Client: The target is a DUF2750 domain-containing protein from Bacillales, possibly just one domain of it: MKIQKKLPKYKLQPLRIPSGWETSYNSLTELDPELLNKDDYDKWLNFTEDLLQIKNSKKNILLDVGWYPEADPEGVYGLDVVEDFNWENPVTSFETKQKGELIEKIELLMWQLS

My starting nanobody is: EVQLVESGGGLVQPGGSLTLSCAASGSTSGIHAYAWYRQAPGKKRELVAGILNTGIIYYMDSVKGRFTISRDNAKNSVYLQMNSLRAEDTAVYYCTAGTRSDVSYGRGFYWGQGTLVTVSS

This is the structural model for those sequences.
């Protein structure tokens, strides 16, 4: 029997995405940083600066989510709302260690900015 | 700290082409986005094109189909291929880079010195 070379993948975090928004990039997994041990090194590798990018093409708005610093158990989720690709001056920014709070904020922003 | 150096500007006739290059140095591993801005004399600086490290690309409406942004991660470089150039494209073009390496201190945003593009017959 051949040894499996691929590592197990984690499922993506479900999101309620309203009409008018589309996901451009998604590697936001079901993993909850508050439920991990600091020595879960392989799991922390899923916590990158690029987790989720959702855009509203009609309004040219992008929600951009990452974890900072990358793979660091002491890090946080960061969420930026960017209009017209203006990374110098995001419309708003939000930080949290709590996945539930992050998900609520993402979904709220999509509803508010629709 | 990130340093950005543009090159490739010059004088070109309408309908011509130029390739702008931008080489990044310093703390480049934290770069989240590159963008090209331009500023014509007496006008406000405007965003021309941008590219995220995930490959998502933006173009302003007036350059769509004529300009192509790309990046080479091995060379820490970003490029702007400009085709079918028009007089209205005459401007100083600036390379920019955005970083998100430390959320607690905010994000960094860095500018090159600019490279002049002149489109004239």
């Amino acid at each position: 029997m051949k040894i499996q070379k691929k590592l197990p993948k984690y499922k993506l975090q479900p999101l309620r995405i309203p009409s008018g928004w589309e996901t451009s990039y998604n590697s936001l997994t079901e993993l909850d940083p508050e439920l991990l041990n600091k020595d879960d090194y392989d799991k922390w590798l899923n916590f990158t600066e690029d987790l989720l990018q959702i855009k509203n093409s009609k309004k040219n708005i992008l929600l951009d989510v990452g974890w900072y610093p990358e793979a660091d158990p002491e890090g946080v989720y960061g969420l930026d709302v960017v209009e017209d690709f203006n990374w110098e001056n995001p419309v708003t920014s939000f930080e949290t260690k709590q996945k539930g709070e992050l998900i609520e904020k993402i979904e709220l922003l999509m509803w508010q900015l629709s | 700290e990130v340093q950005l150096v543009e090159s490739g500007g010059g004088l070109v006739q309408p309908g011509g082409s130029l390739t702008l290059s931008c080489a990044a140095s310093g703390s480049t591993s934290g770069i989240h986005a590159y963008a090209w801005y331009r500023q014509a004399p007496g006008k406000k600086r405007e965003l021309v094109a941008g590219i995220l490290n995930t490959g998502i690309i933006y173009y302003m409406d007036s350059v769509k189909g004529r300009f192509t942004i790309s990046r080479d991660n091995a060379k820490n470089s970003v490029y702007l291929q400009m085709n079918s150039l028009r007089a209205e494209d005459t401007a100083v073009y600036y390379c920019t880079a955005g970083t998100r390496s430390d959320v607690s201190y905010g994000r960094g945003f860095y500018w090159g010195q600019g490279t002049l593009v002149t489109v004239s017959s």

What is the site like?

Consultant: It spans strands and loops, with aromatic Tyr68, Phe85 and Trp87, acidic Glu49, Asp50, Asp64 and Asp80, and polar Ser24 and Gln53. All structures and binding changes here are computed, not measured at the bench.

Client: What does Y105H in CDR3 do?

Consultant: It is predicted to boost binding and becomes the baseline. Neither tyrosine nor histidine keeps a steady hold on the target, so contacts don't explain the gain.

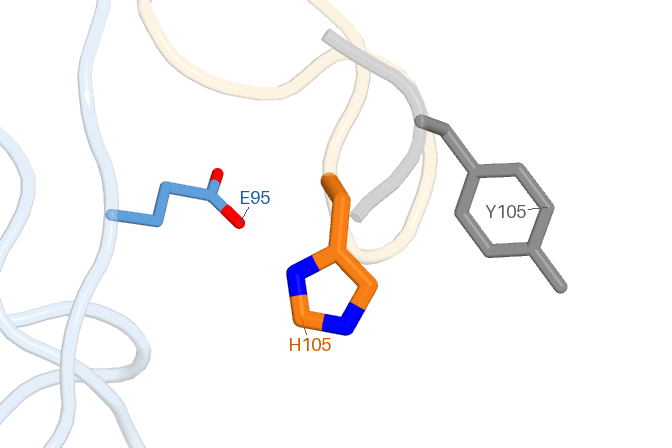
Y105H near target Glu95, with the old side chain gray, the new one orange and the target blue. In every panel, a dashed line is a polar contact in that particular model; the discussion ignores those that don't recur across predictions.

Client: And A33K+F109V, in CDR1 and CDR3?

Consultant: Predicted affinity falls sharply, and no reliable pose emerges. In the baseline, Ala33 rests against target Phe85 and Trp87, and Phe109 against target Trp87 and Glu88. A long, charged lysine may fit poorly beside those rings, but either swap could be responsible.

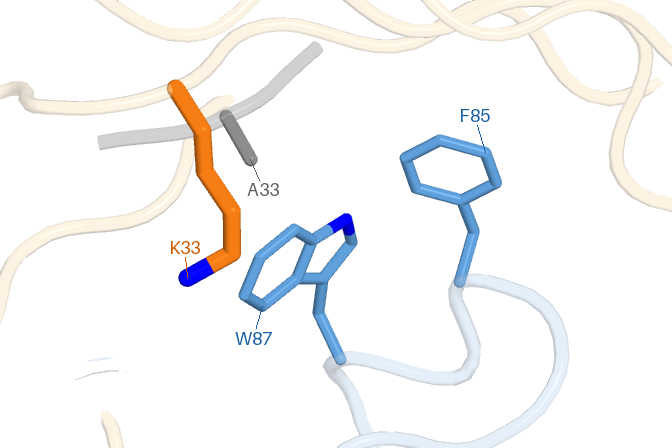
A33K with target Phe85 and Trp87.

Client: What about R107F in CDR3?

Consultant: This swap is predicted to diminish binding. Arginine forms a salt bridge with target Asp80 and lies against Pro90, whereas phenylalanine meets target Trp87. In this background, the aromatic contact apparently doesn't repay the loss.

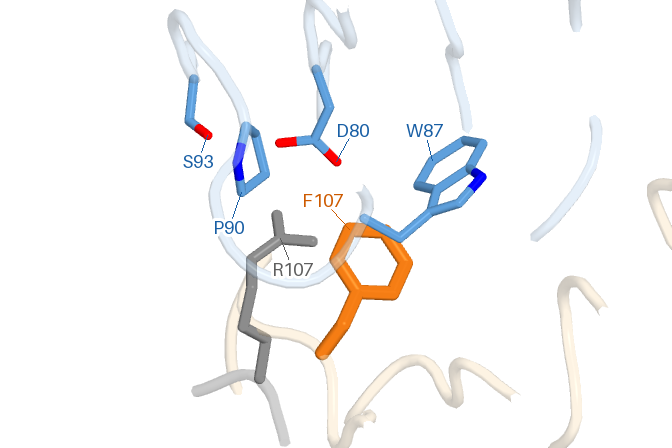
R107F with target Asp80, Trp87, Pro90 and Ser93.

Client: How does H32R+F109K, in CDR1 and CDR3, fare?

Consultant: Predicted affinity falls steeply, leaving the pose uncertain. The baseline's His32 hydrogen-bonds to target Asp64, and both replaced rings lean on target Trp87. Flexible cations may be poor substitutes, though their effects aren't separated.

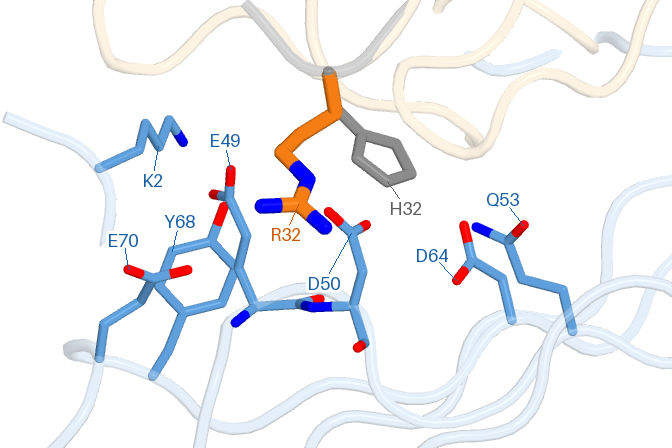
H32R laid onto the earlier pose, with target Glu49, Asp50, Asp64 and Tyr68.

Client: And Y58A in CDR2?

Consultant: Predicted affinity falls. Tyrosine packs against target Asn60 and Phe85 and hydrogen-bonds to that asparagine. Alanine keeps only Phe85, probably being too short to span both.

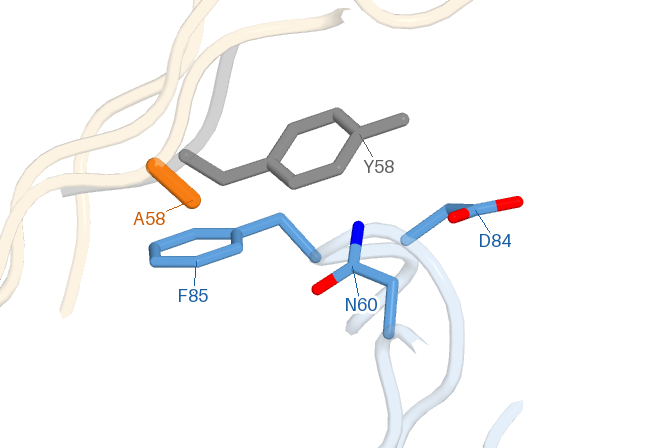
Y58A with target Asn60, Asp84 and Phe85.

Client: What about I56T+V103G+S104R+R107F, across CDR2 and CDR3?

Consultant: Predicted affinity rises, and this mutant becomes the baseline. Where Ile56 simply packs against target Ser24 and Gln53, threonine hydrogen-bonds to both, plausibly suiting that polar patch. Binder positions 103 and 104 previously lack steady contacts; now Gly103 grazes target Tyr68 and Arg104 forms a salt bridge with target Glu95. Phe107 again trades target Asp80 and Pro90 for Trp87. Since that swap loses alone, its companions seem to offset or alter its effect, but none can take sole credit.

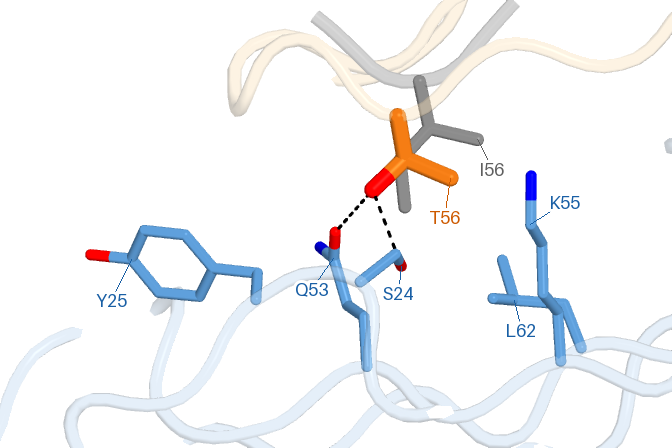
I56T with target Ser24, Tyr25 and Gln53.

Client: And I57T+F109Q, in the same loops?

Consultant: The pair is predicted to boost binding and is carried forward. Binder residue 57 keeps its backbone hydrogen bond to target Lys55, while Gln109 gives up the packing against target Trp87 and Glu88. Meanwhile, binder His105 meets target Trp87 and binder Phe107 meets target Phe85, which may compensate.

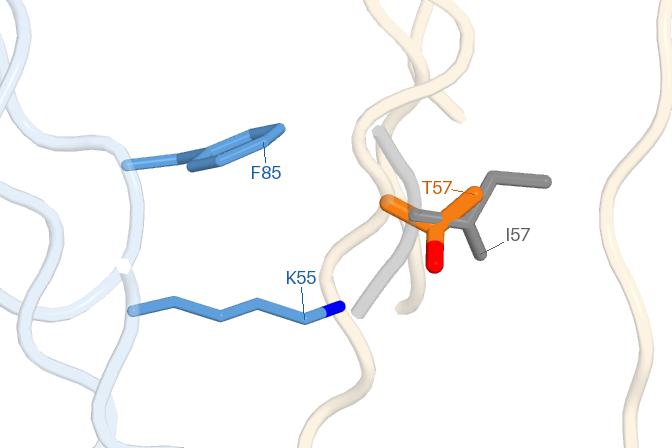
I57T with target Lys55 and Phe85.

Client: What does G103S in CDR3 do?

Consultant: It is predicted to diminish binding greatly. Glycine only brushes target Tyr68 and serine has no lasting contact, which hardly explains so large a drop. Perhaps this version of the loop needs glycine's backbone freedom.

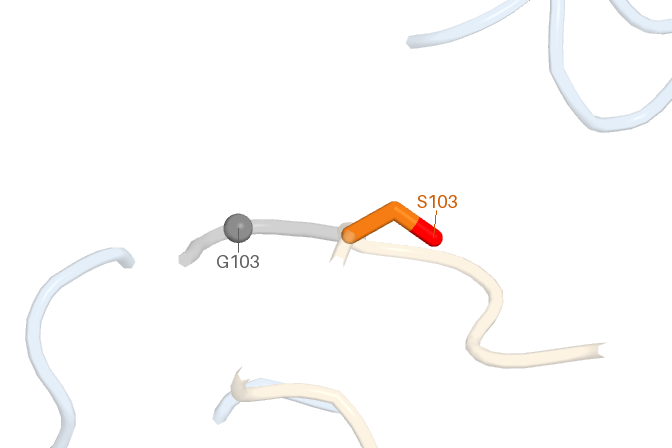
G103S, with the old binder laid onto the new pose and no target residue close enough to draw.

Client: How about Y58R in CDR2?

Consultant: Predicted affinity falls a long way. Arginine replaces a hydrogen bond to target Asp84 with a salt bridge and keeps Phe85, but leaves Asn60. Binder Asp61 and Lys64 also lose hydrogen bonds to target Asn60 and Ser57, respectively. The charge pair seemingly cannot make up for the disturbance around it.

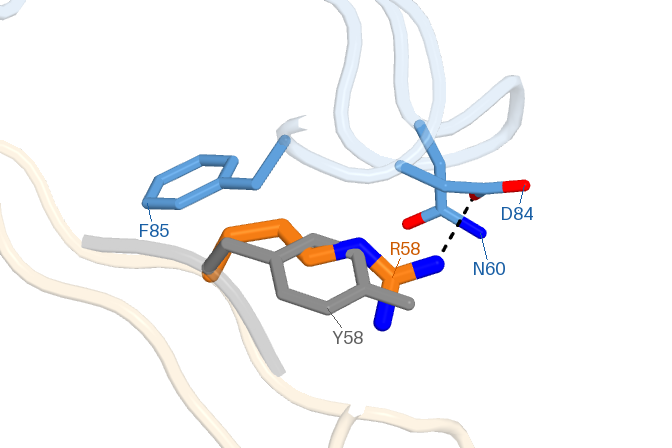
Y58R with target Asn60, Asp84 and Phe85.

Client: And L52M+T57Y+R100Y+R104K, across CDR2 and CDR3?

Consultant: This mutant is predicted to diminish binding severely, and the pose shifts. Tyr100 loses arginine's salt bridges to target Glu49 and Asp50 and its hydrogen bond to Tyr68. Met52 keeps target Trp87 but not Phe85, Tyr57 loses the backbone bond to target Lys55, and Lys104, like the arginine before it, only skims the target. The blame can't be assigned to one swap.

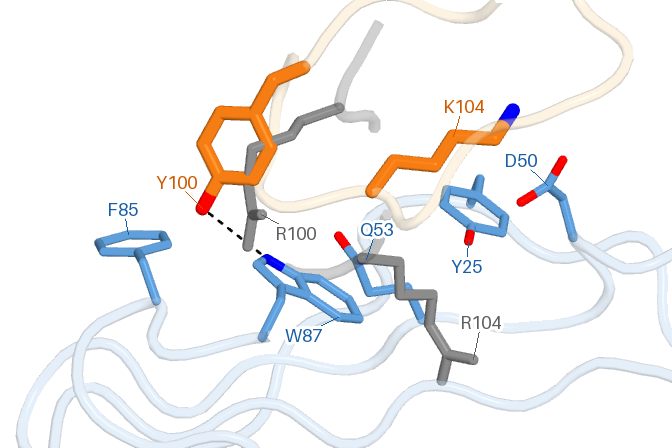
R100Y+R104K, with the old binder laid onto the new pose, near target Asp50, Phe85 and Trp87.

Client: What about N53I in CDR2?

Consultant: Predicted affinity is about level, so the baseline stays. Asparagine's hydrogen bond to target Asp50 gives way to a glancing touch, suggesting that bond adds little overall.

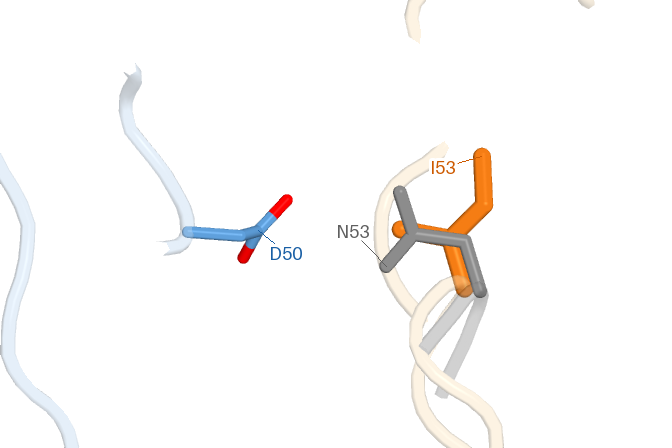
N53I with target Asp50.

Client: And T56V+R100V, in CDR2 and CDR3?

Consultant: There is a large fall in predicted affinity, with no dependable pose. Valine lacks both threonine's hydroxyl for target Ser24 and Gln53 and arginine's charge for target Glu49 and Asp50. Either loss could matter.

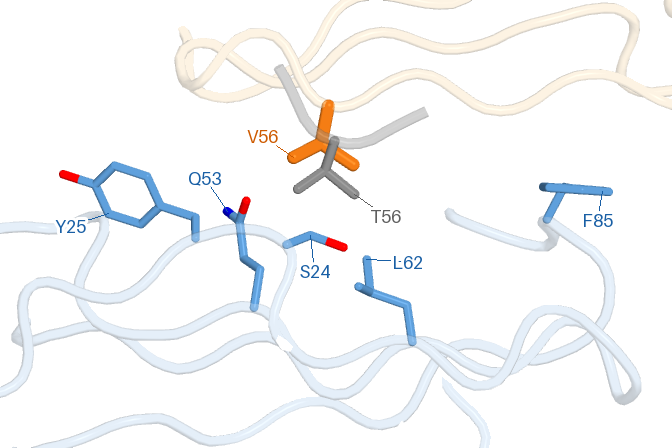
T56V with target Ser24, Gln53 and Phe85.

Client: How does Y58L+S101Y, in those same loops, fare?

Consultant: It is predicted to diminish binding. Leu58 keeps target Phe85 and adds Lys55, but loses Asn60 and Asp84. Binder position 101 has no stable contact either way, though it could affect the loop's shape.

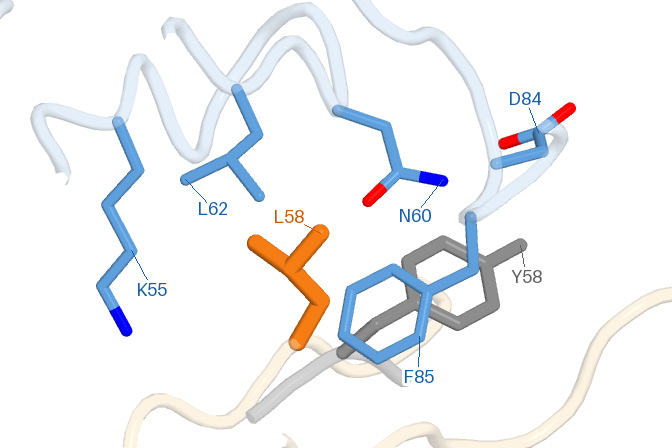
Y58L with target Lys55, Asn60, Asp84 and Phe85.

Client: And G50L+R100Q, also in CDR2 and CDR3?

Consultant: Predicted affinity falls heavily, and the binder can't be placed with confidence. Gly50 sits at the edge of target Phe85, where leucine might crowd, while neutral Gln100 cannot make arginine's salt bridges. Both explanations are inferences.

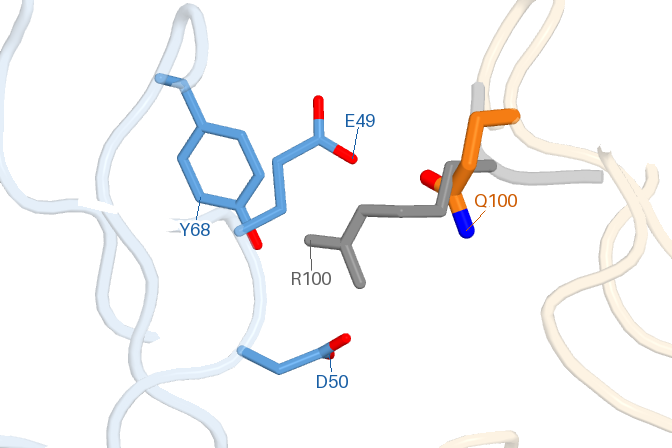
R100Q laid onto the earlier pose, with target Glu49, Asp50 and Tyr68.

Client: What does Y59L in CDR2 do?

Consultant: Predicted binding is essentially unchanged, and the swap isn't kept. Both side chains merely graze target Asn60, so the ring seems dispensable.

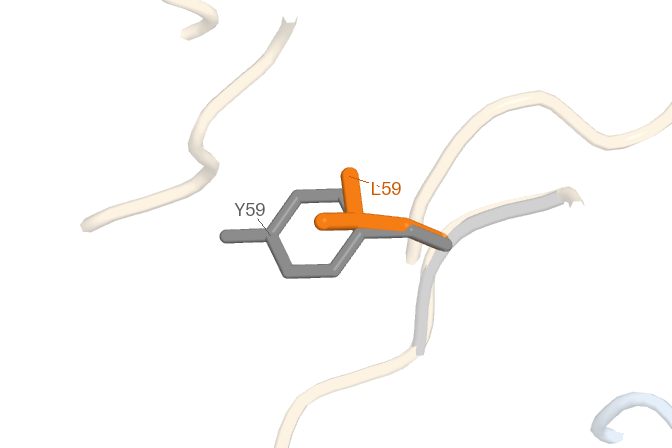
Y59L, with no target residue close enough to draw.

Client: What about G30R+Y58L, in CDR1 and CDR2?

Consultant: Predicted affinity rises, giving a new baseline. The pose shifts, and Leu58 gives up target Asp84 to nestle among Lys55, Ser57, Asn60 and Phe85. Binder His32 gains packing on target Trp87, and binder Ala33 on target Phe85 and Trp87. Arg30, like the glycine, has no steady contact. Because Y58L loses when paired with S101Y, the partner swap appears to matter, and leucine's own contribution is unresolved.

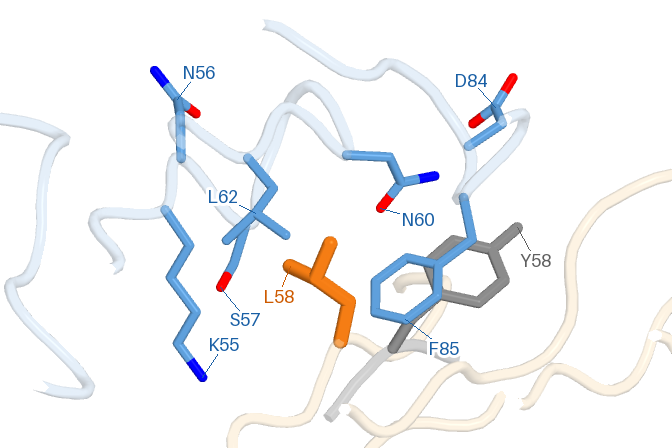
Y58L with target Lys55, Ser57, Asn60 and Phe85.

Client: And Q109M in CDR3?

Consultant: This swap is predicted to boost binding and joins the baseline. Glutamine by now hydrogen-bonds to the target backbone at Phe85, Trp87 and Glu88. Methionine instead packs along target Asn86, Trp87 and Glu88, while binder Tyr37 picks up a bond to the target's Phe85 backbone. A flexible, nonpolar chain seems to fit this loop.

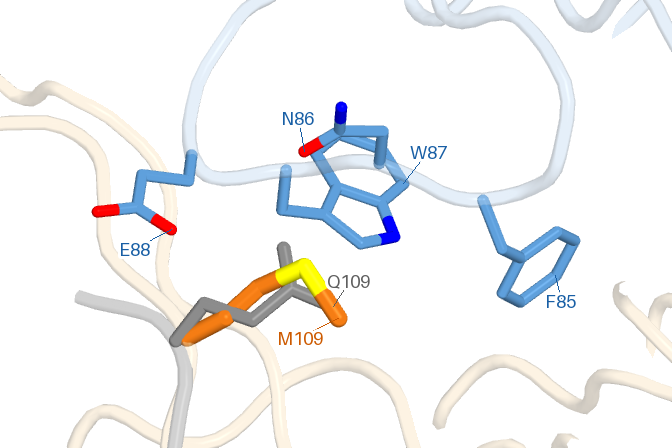
Q109M with target Phe85, Asn86, Trp87 and Glu88.

Client: What about R100V alone, in CDR3?

Consultant: Predicted affinity falls. Arginine forms salt bridges with target Asp50 and Asp64, hydrogen-bonds to Tyr68 and the Glu49 backbone, and lies against Tyr68 and Trp87. Valine retains only the Tyr68 packing. Binder Arg30 gains a salt bridge to target Glu49, apparently not enough to compensate.

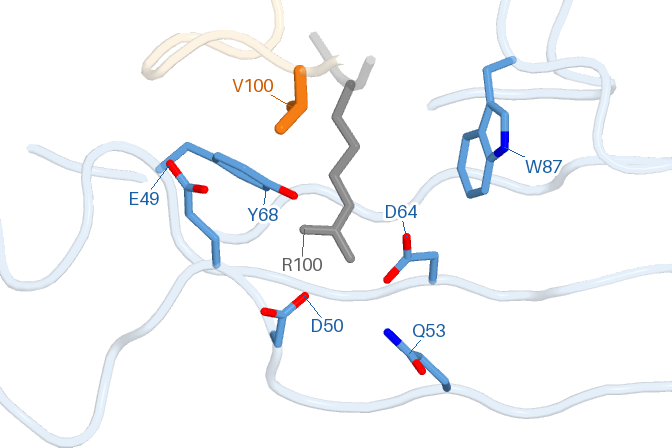
R100V with target Glu49, Asp50, Asp64, Tyr68 and Trp87.

Client: Which design is best overall?

Consultant: The one carrying G30R+I56T+I57T+Y58L+V103G+S104R+Y105H+R107F+F109M. Its predicted binding is far better than the start's, with a confidently modelled interface: EVQLVESGGGLVQPGGSLTLSCAASGSTSRIHAYAWYRQAPGKKRELVAGILNTGTTLYMDSVKGRFTISRDNAKNSVYLQMNSLRAEDTAVYYCTAGTRSDGRHGFGMYWGQGTLVTVSS

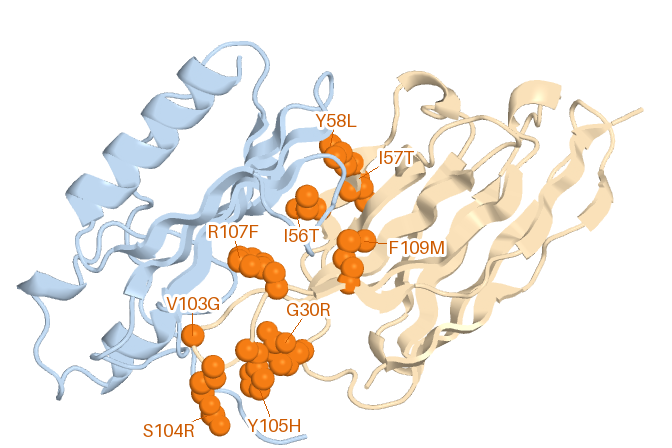
The final complex, target pale blue and binder pale orange, with side chains that differ from the start as orange spheres.

Client: So what does this target want from a binder?

Consultant: The predictions favor largely nonpolar cover for the target's Phe85 and Trp87 loop, supplied by binder His32, Ala33, Leu47, Leu52, Leu58 and Met109. They favor a long cation at binder position 100, reaching target Asp50 and Asp64. Small hydroxyl side chains, binder Thr54 and Thr56, meet the polar strands around target Gln53. Binder position 58 seems to want a sizeable uncharged side chain reaching both target Asn60 and Phe85. Single swaps support Arg100, Gly103, His105 and Met109, while the other retained swaps win only in combination.

The predictions argue against removing binder Arg100, and against alanine or arginine at 58 or serine at 103. Less certainly, they disfavor long cations at binder positions 32, 33 and 109, beside the target's aromatic loop.